# Antibody substitutions against a DUF2937 family protein

The target is a DUF2937 family protein from Candidatus Pacearchaeota archaeon: MESETELIGVNEENRSKGKNLSDIIERVEWRCRLAIRGFVGTVVGTLGTFAAMTYNYDVAQPLYRELDALQQQRAVVEQDYRALQRTAEEAGLESEAVTRKRERLGEKLEAIEARASDIKRTIAEVESPPLFPTSVLGGLTALSFAVSIYSLWRIKREIESYRAQ

The starting antibody Fv, numbered sequentially along its heavy (H:) and light (L:) chains: VH: EVQLVESGGGLVQPKGSLKLSCAASGFTFSDNTMNWVRQAPGKGLEWVARISDSESKGVTYYADSVKDRFTISRDDSQSMLYLQMNNLKTEDTAMYYCVRTHNLYWGQGTSVTVSS VL: DIQMTQSPASLSASVGETVTITCRASGNIIGPVAWFQQKQGKSPQLLVYNTRYLKDGVPSRFSGSGSGTQYSLKINSLQPEDFGSYYCQHYERVRWTFGGGTKLEIK

Modelled complex:
């Protein structure tokens, strides 16, 4: 028959092991919640980055098409300018009418280049990710991923420590 | 005989204003695009502004260095070209020339000095 | 905008020599280049318009040439009255650009 003292000793050991297991379970649960939050943050951040990149591409494509059209228009105006220059060279003396025509062609070139410059500026704004929002999102995504990996690693270490007991 | 005579230059303080004039004769002024060109002392030439002829409805163009401070205008009935210069800076100190685009005809210039 | 880089900035030569002043455009231009002479205290005077045509009254010892990005003013058999500053101008577009100038001094 077990003595009352030996029985009390066994019960205290069992309570101590139960308390240790309960503490480990609480830490594992807490770390699982952190790992899940980190995973969710990683998924949301990744999807947000992808959506932003897709939006920038969709907005920029019409702008590149307009820029190509402006380059074609510029080539036509330049061809007209070269034709005028040949005519003026053959005549030797430039009339006021030829000067005005050259001026109008120069005005067209100025307008085309101004529009092209505005489009290039708009493309730069669209394709240049806002450094603060993009780097904050990227940083939060990386932090969320690191939290997930560290939490899972800590869970593994807690379980290994318990098994070694 | 084509003539372009500038006037209205002088000494003015920074942030001050000045209006230059160019009297044109010897050609049909309203058919001609006109320009202002300036030359800082001991420096090269810099285009300042253009105003187109009446066919192009007097459209104006400006160098970036003077945009929003200078206003080019014309009075075709009096054959006059103007340059209103506001918020003047010391770097605006120069000889200012009235220039007709056709055959690149230059006036004699008028001197502007911006000094405190 | 097209920039005009003029060289040399300063040039010394003797009477009777032949000199060449160049302007290089920062990109291909299709339009006219003009050349001006400026004497001390005077307004610029047109020498050459439309790249190679002499203004009436300009001596035939002056000549202009060029295409694309490279343009030149040549002065044959320099005379004492030729010293001064020389400028190129691009006037293809609304915005005119000038070279930095060349000061020609007679030895």

Every structure and outcome here reflects how a predictive model sees the interface, not a laboratory measurement.

## The CDR3 loops and their neighbours

Is L:R93Y predicted to strengthen the binder's grip? No, binding stays roughly where it was, so the starting design remains the reference, the best design so far.

In CDR-L3, L:Arg93 packs against target Leu109 and Glu113 and forms a salt bridge with the latter, but lies near positive Arg74 (unprefixed residues are the target's). Tyrosine retains only the Leu109 contact. Relief from repulsion may offset the lost bridge.

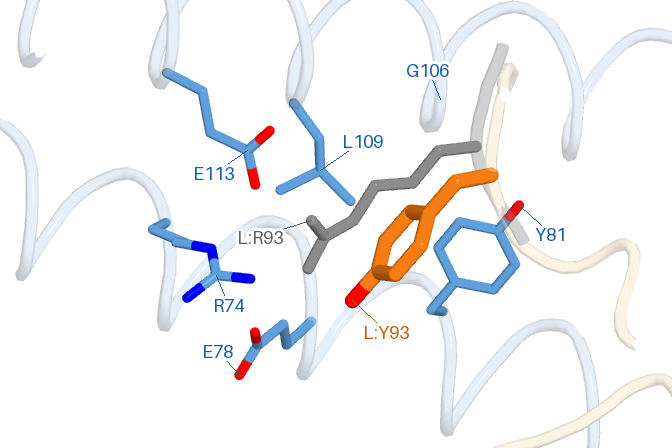
L:R93Y, with the old side chain gray, the new one orange, and target residues including Arg74, Leu109 and Glu113 blue. In every panel, a dashed line is a polar contact in that particular model; the text counts only contacts that most of the models share.

Should the H:D53R/H:H102T mutant bind worse than the reference? Yes, it is predicted to be worse.

In CDR-H2, arginine turns the repulsion between H:Asp53 and Glu103 into a salt bridge, but brings positive charge near Arg100 and Arg104. In CDR-H3, H:His102 rests against Ser95, Glu96 and Thr99 and hydrogen-bonds to Thr99, whereas threonine keeps only the Thr99 packing. Either substitution could be responsible.

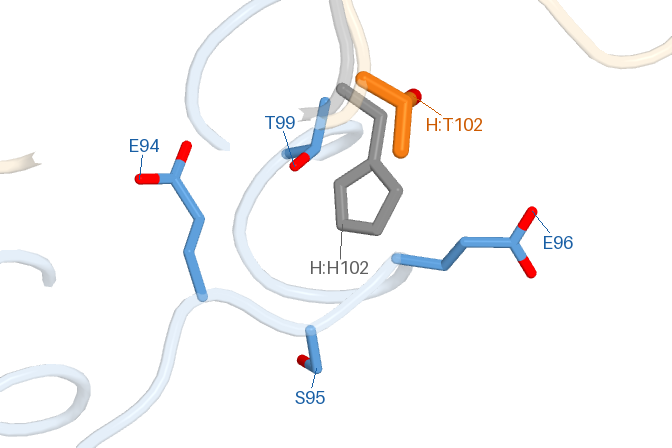
H:H102T beside target Ser95, Glu96 and Thr99.

In the model, does H:T101D/L:R52N tighten or loosen the complex? Neither; predicted binding is about the same.

Aspartate at H:101 still lies against Glu103, now with a like charge, and gains a salt bridge to Arg102. In CDR-L2, replacing L:Arg52 removes a bridge to Glu89. These changes may cancel, and the reference stands.

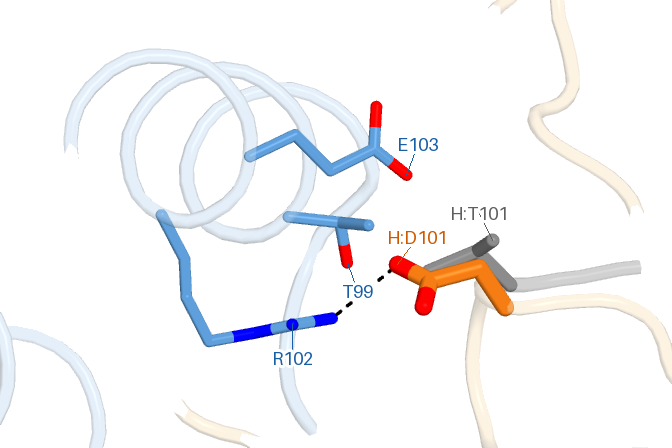
H:T101D with target Thr99, Arg102 and Glu103.

## Around the Tyr81 helix and the adjoining loop

Would H:N32T/L:Y53D be a stronger or a weaker candidate? Weaker, the prediction suggests.

H:Asn32 in CDR-H1 only grazes Glu96, while L:Tyr53 in CDR-L2 leans on Glu89 and hydrogen-bonds to its backbone. Neither replacement holds a lasting contact. Trading the tyrosine for an acid near Glu89 is a plausible cost, though neither substitution is tested alone.

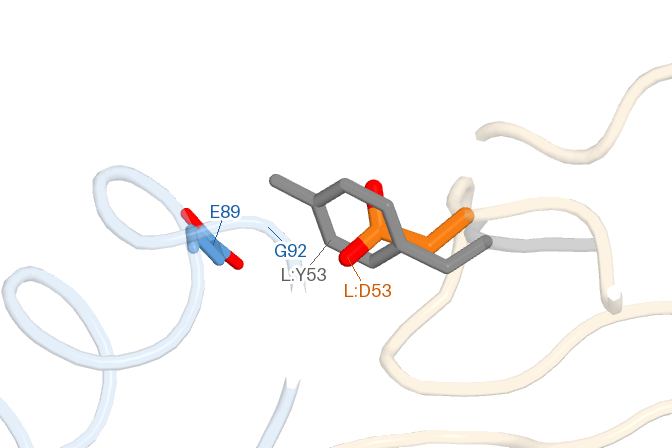
L:Y53D with target Glu89 and Gly92.

Is L:I30Y/L:E92Y predicted to be worse at binding than the reference? No, they are comparable.

L:Ile30 in CDR-L1 spans Glu78, Tyr81 and Arg82, but tyrosine there packs only against Arg82. At L:92, tyrosine stays against Tyr81 and swaps a backbone hydrogen bond to that residue for a hydrogen bond to Glu78. The larger rings seem merely to redistribute contacts, and neither is kept.

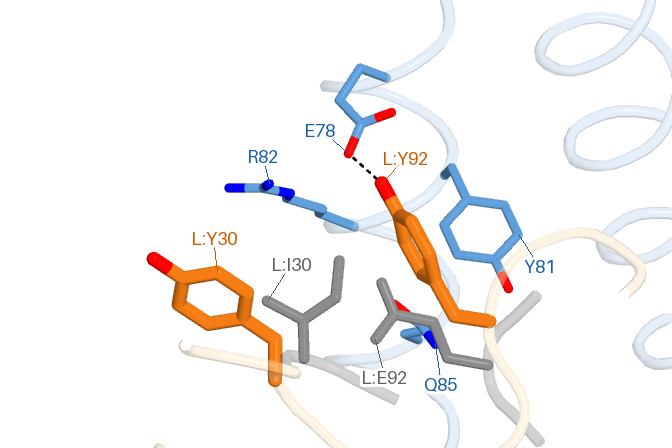
L:I30Y/L:E92Y near target Glu78, Tyr81 and Arg82, with the old binder laid onto the new pose.

What is the call on L:Y53H: keep, cut or indifferent? Keep; predicted binding improves, and this mutant becomes the reference.

Histidine preserves the tyrosine's packing against Glu89 and its hydrogen bond to that backbone, and also meets Gly92 in the target's loop. Nearby, L:Asn50 gains a hydrogen bond to Glu94, and L:Pro32 settles against Gln85. The smaller polar ring may fit better where the helix ends.

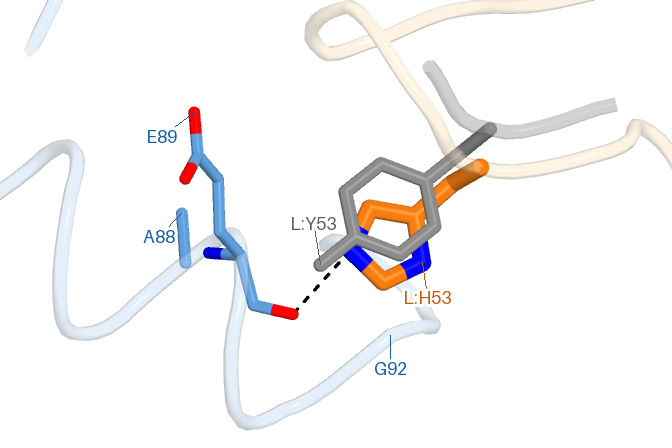
L:Y53H beside target Ala88, Glu89 and Gly92.

## Heavy-chain loops facing Arg100 and Glu103

Would H:T33K/H:E55D strengthen the modelled grip? No, it weakens it.

H:Thr33 in CDR-H1 touches and hydrogen-bonds to Glu103; the longer lysine pairs with Glu107 instead. H:Glu55 in CDR-H2 forms salt bridges with Arg100 and Arg104, which aspartate loses, probably because it is shorter. Preserving a charge need not preserve its contacts, although the blame here cannot be divided.

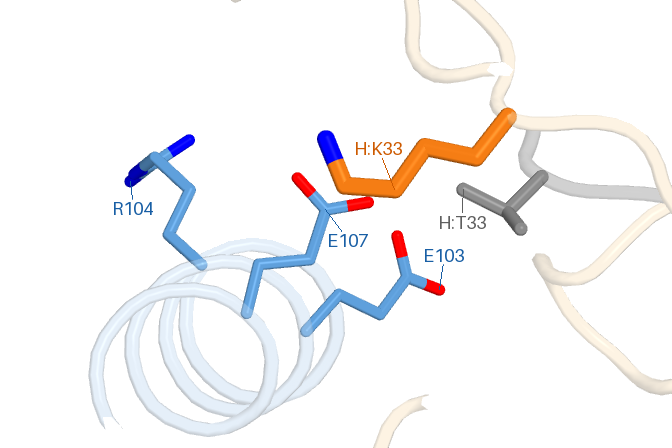
H:T33K with target Glu103, Arg104 and Glu107.

Should we expect H:D31W/H:T33M to bind worse than the reference? Yes, far worse in the prediction.

Tryptophan removes the negative charge of H:Asp31 near Glu96, but loses the backbone hydrogen bond to Arg100 and hardly reaches the target. Methionine touches Glu103 without the threonine's hydrogen bond, and the bridge from H:Glu55 to Arg100 also disappears. Together, these bulky, largely nonpolar residues seem ill suited to this charged surface.

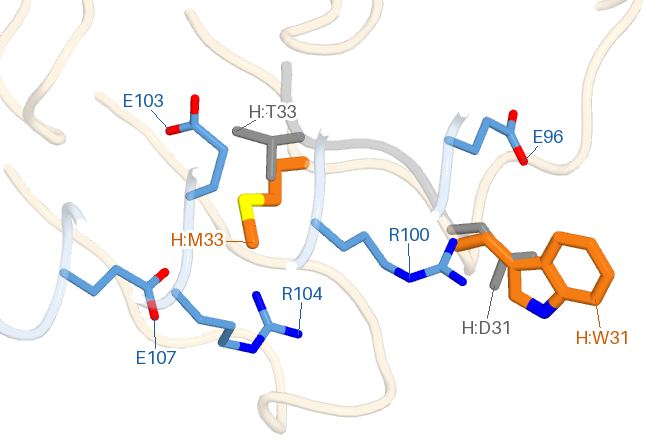
H:D31W/H:T33M with target Glu96, Arg100 and Glu103.

## CDR-L2 and the CDR1 loops

Does L:N50D tighten or loosen the computed complex? It loosens it.

L:Asn50 in CDR-L2 hydrogen-bonds to Gln85, Glu94 and Arg102. Aspartate keeps only the Gln85 bond and puts negative charge near Glu89, while L:His53 loses its hold on that glutamate. Since size hardly changes, the likely cause is the exchange of a neutral hydrogen-bond donor for an acid in acidic surroundings.

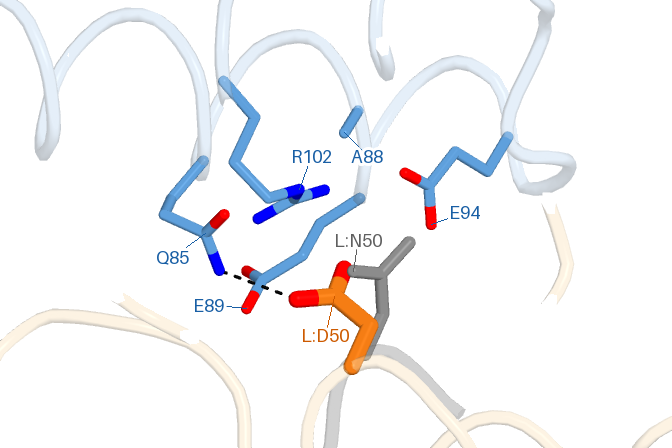
L:N50D among target Gln85, Glu89, Glu94 and Arg102.

Does H:N32Y make a stronger or a weaker candidate? Weaker, according to the model.

Where asparagine only brushes Glu96, tyrosine packs against it and adds a hydrogen bond. Elsewhere, L:Asn50 loses its bond to Arg102, but the contacts do not clearly explain the decline.

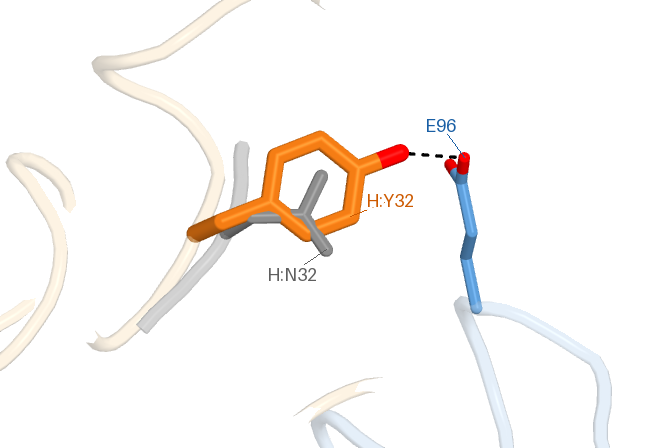
H:N32Y beside target Glu96.

Is L:G31V computed to bind worse than the reference? No, the two are comparable, and glycine stays.

Valine in CDR-L1 rests on Tyr81, which glycine scarcely reaches. However, neighbouring L:Pro32 loses Tyr81 and L:Ile30 loses Glu78, so the new packing may simply displace the old.

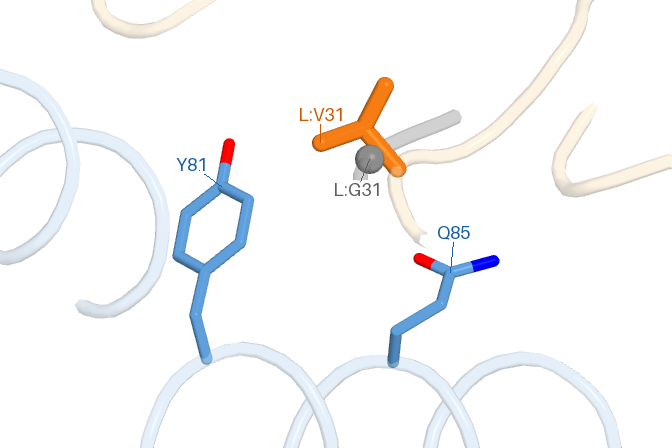
L:G31V with target Tyr81 and Gln85.

## CDR-L3 and the surrounding interface

Keep, cut or indifferent: how does L:N50K/L:R93G fare? Cut; predicted binding worsens greatly.

The mutant gives up the amide that bonds to Gln85, Glu94 and Arg102, along with the arginine that pairs with Glu113. The model cannot place it reliably, so its new contacts are unknown. Lysine may be too long for its site, or glycine may make CDR-L3 too flexible.

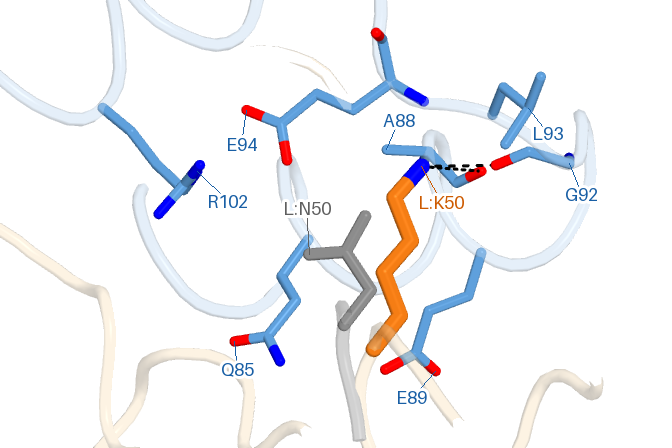
L:N50K with target Gln85, Glu89, Glu94 and Arg102.

Would L:R93T strengthen the predicted hold on the target? No, it stays about level, and the reference is unchanged.

Threonine touches Leu109 and sheds both the Glu113 bridge and the repulsion from Arg74. As with the earlier tyrosine, those effects appear to balance.

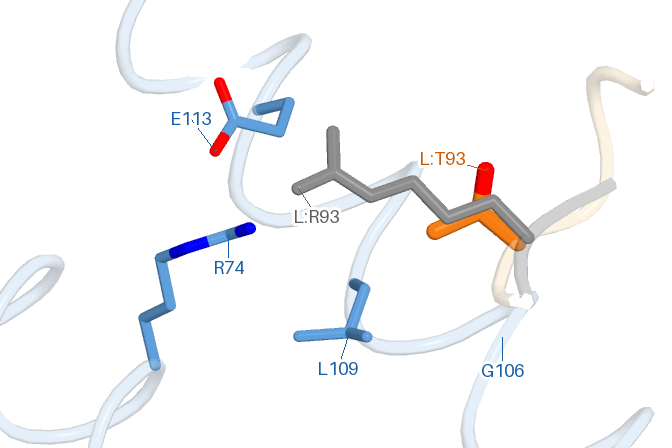
L:R93T near target Arg74, Leu109 and Glu113.

Should L:Y91E/L:R93Y bind worse than the reference? No, it is predicted to bind better, and both substitutions join L:Y53H in the new reference.

L:Tyr91 makes only glancing contact with Tyr81 and Arg102, whereas glutamate forms a salt bridge with Arg102. L:Tyr93 gives up the Glu113 bridge, hydrogen-bonds to Arg74 and lies across Gly106, Leu109 and Glu113. Because L:R93Y alone makes little difference to the starting design, the new bridge is the likelier source of the gain.

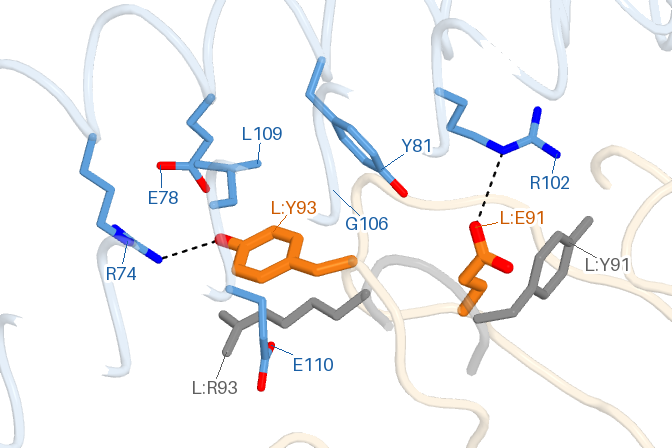
L:Y91E/L:R93Y with target Arg74, Tyr81, Arg102 and Leu109.

Does H:R50I/L:P32I tighten or loosen the modelled complex? It loosens it markedly.

H:Arg50 in CDR-H2 only skims Glu103, and isoleucine there has no stable contact. At L:32, isoleucine meets Gln85 and Arg102 just as proline does. These contacts do not explain so large a loss; either original residue might help support the shape of the binding loops.

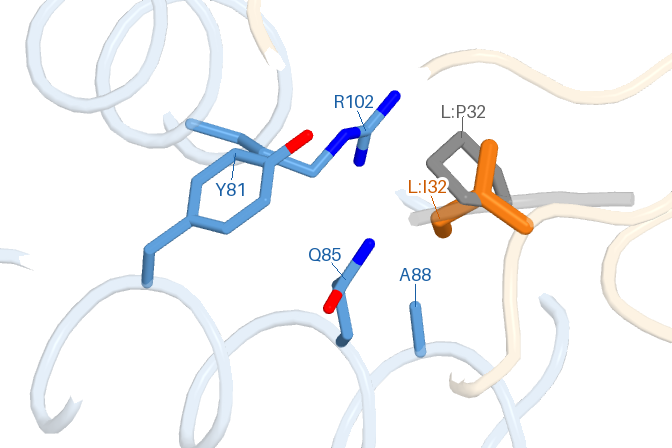
L:P32I with target Tyr81, Gln85 and Arg102.

Would H:E55G/L:R52M be a stronger or a weaker candidate? Neither; it seems equivalent in the prediction and is not carried forward.

Glycine loses the salt bridges to Arg100 and Arg104, and methionine loses the bridge to Glu89. Such charge pairs may contribute little when water competes for them. This also cautions against blaming the H:T33K/H:E55D result on lost bridges alone.

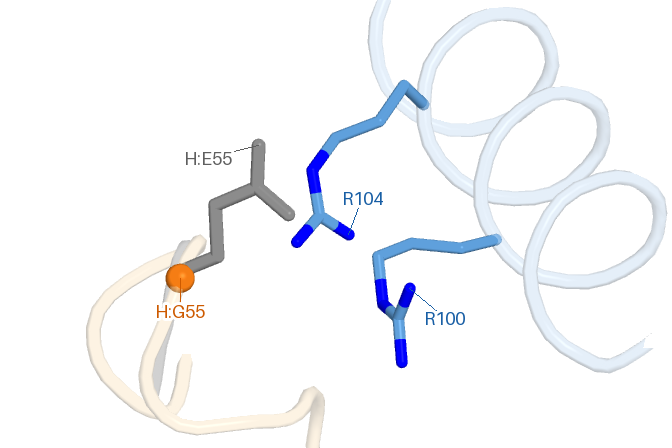
H:E55G with target Arg100 and Arg104.

Is the reversion L:Y93R expected to bind worse than the reference? No, they are comparable, so tyrosine stays.

Arginine keeps the packing against Gly106 and Leu109. It replaces the hydrogen bond to Arg74 with repulsion, but gains a salt bridge to Glu78 and a backbone hydrogen bond to Tyr81. This tolerance again points to L:Glu91 as the main contributor in L:Y91E/L:R93Y.

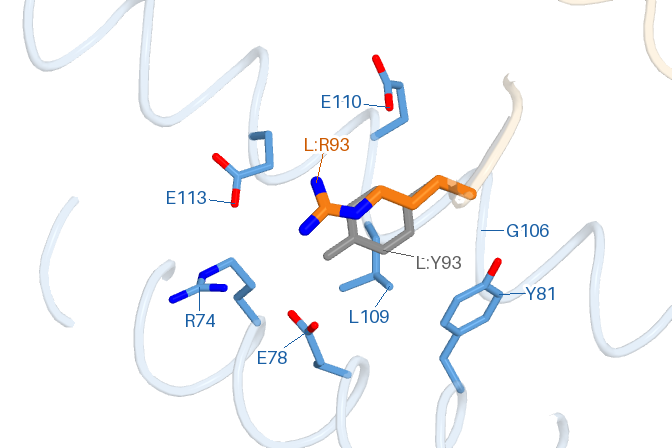
L:Y93R with target Arg74, Glu78, Tyr81 and Leu109.

## The whole interface

The best design overall carries L:Y53H/L:Y91E/L:R93Y and is predicted, with a confidently modelled interface, to bind far better than the start: VH: EVQLVESGGGLVQPKGSLKLSCAASGFTFSDNTMNWVRQAPGKGLEWVARISDSESKGVTYYADSVKDRFTISRDDSQSMLYLQMNNLKTEDTAMYYCVRTHNLYWGQGTSVTVSS VL: DIQMTQSPASLSASVGETVTITCRASGNIIGPVAWFQQKQGKSPQLLVYNTRHLKDGVPSRFSGSGSGTQYSLKINSLQPEDFGSYYCQHEEYVRWTFGGGTKLEIK

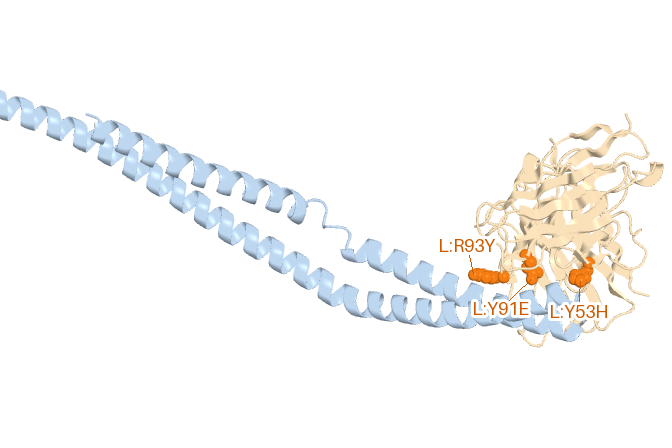
The final complex, with the target pale blue, the binder pale orange and the side chains of L:Y53H/L:Y91E/L:R93Y as orange spheres.

The predictions favor a compact polar ring at L:53, against Glu89 and Gly92, a neutral amide at L:50, beside Gln85 and Glu94, and a glutamate at L:91 to pair with Arg102. They also favor retaining the small hydroxyl-bearing H:Thr33 at Glu103, the ring of H:His102 at Thr99, and both L:Pro32 and H:Arg50, although that evidence comes only from paired substitutions.

There is more freedom at L:93, where arginine, tyrosine and threonine perform alike, and the salt bridges of H:Glu55 and L:Arg52 appear dispensable. The predictions argue against aspartate at L:50, tyrosine at H:32, the pairing of bulky nonpolar residues at H:31 and H:33, and, less certainly, aspartate at L:53 or lysine at L:50. On this highly charged helical surface, they favor polar side chains of suitable length and charge over added bulk.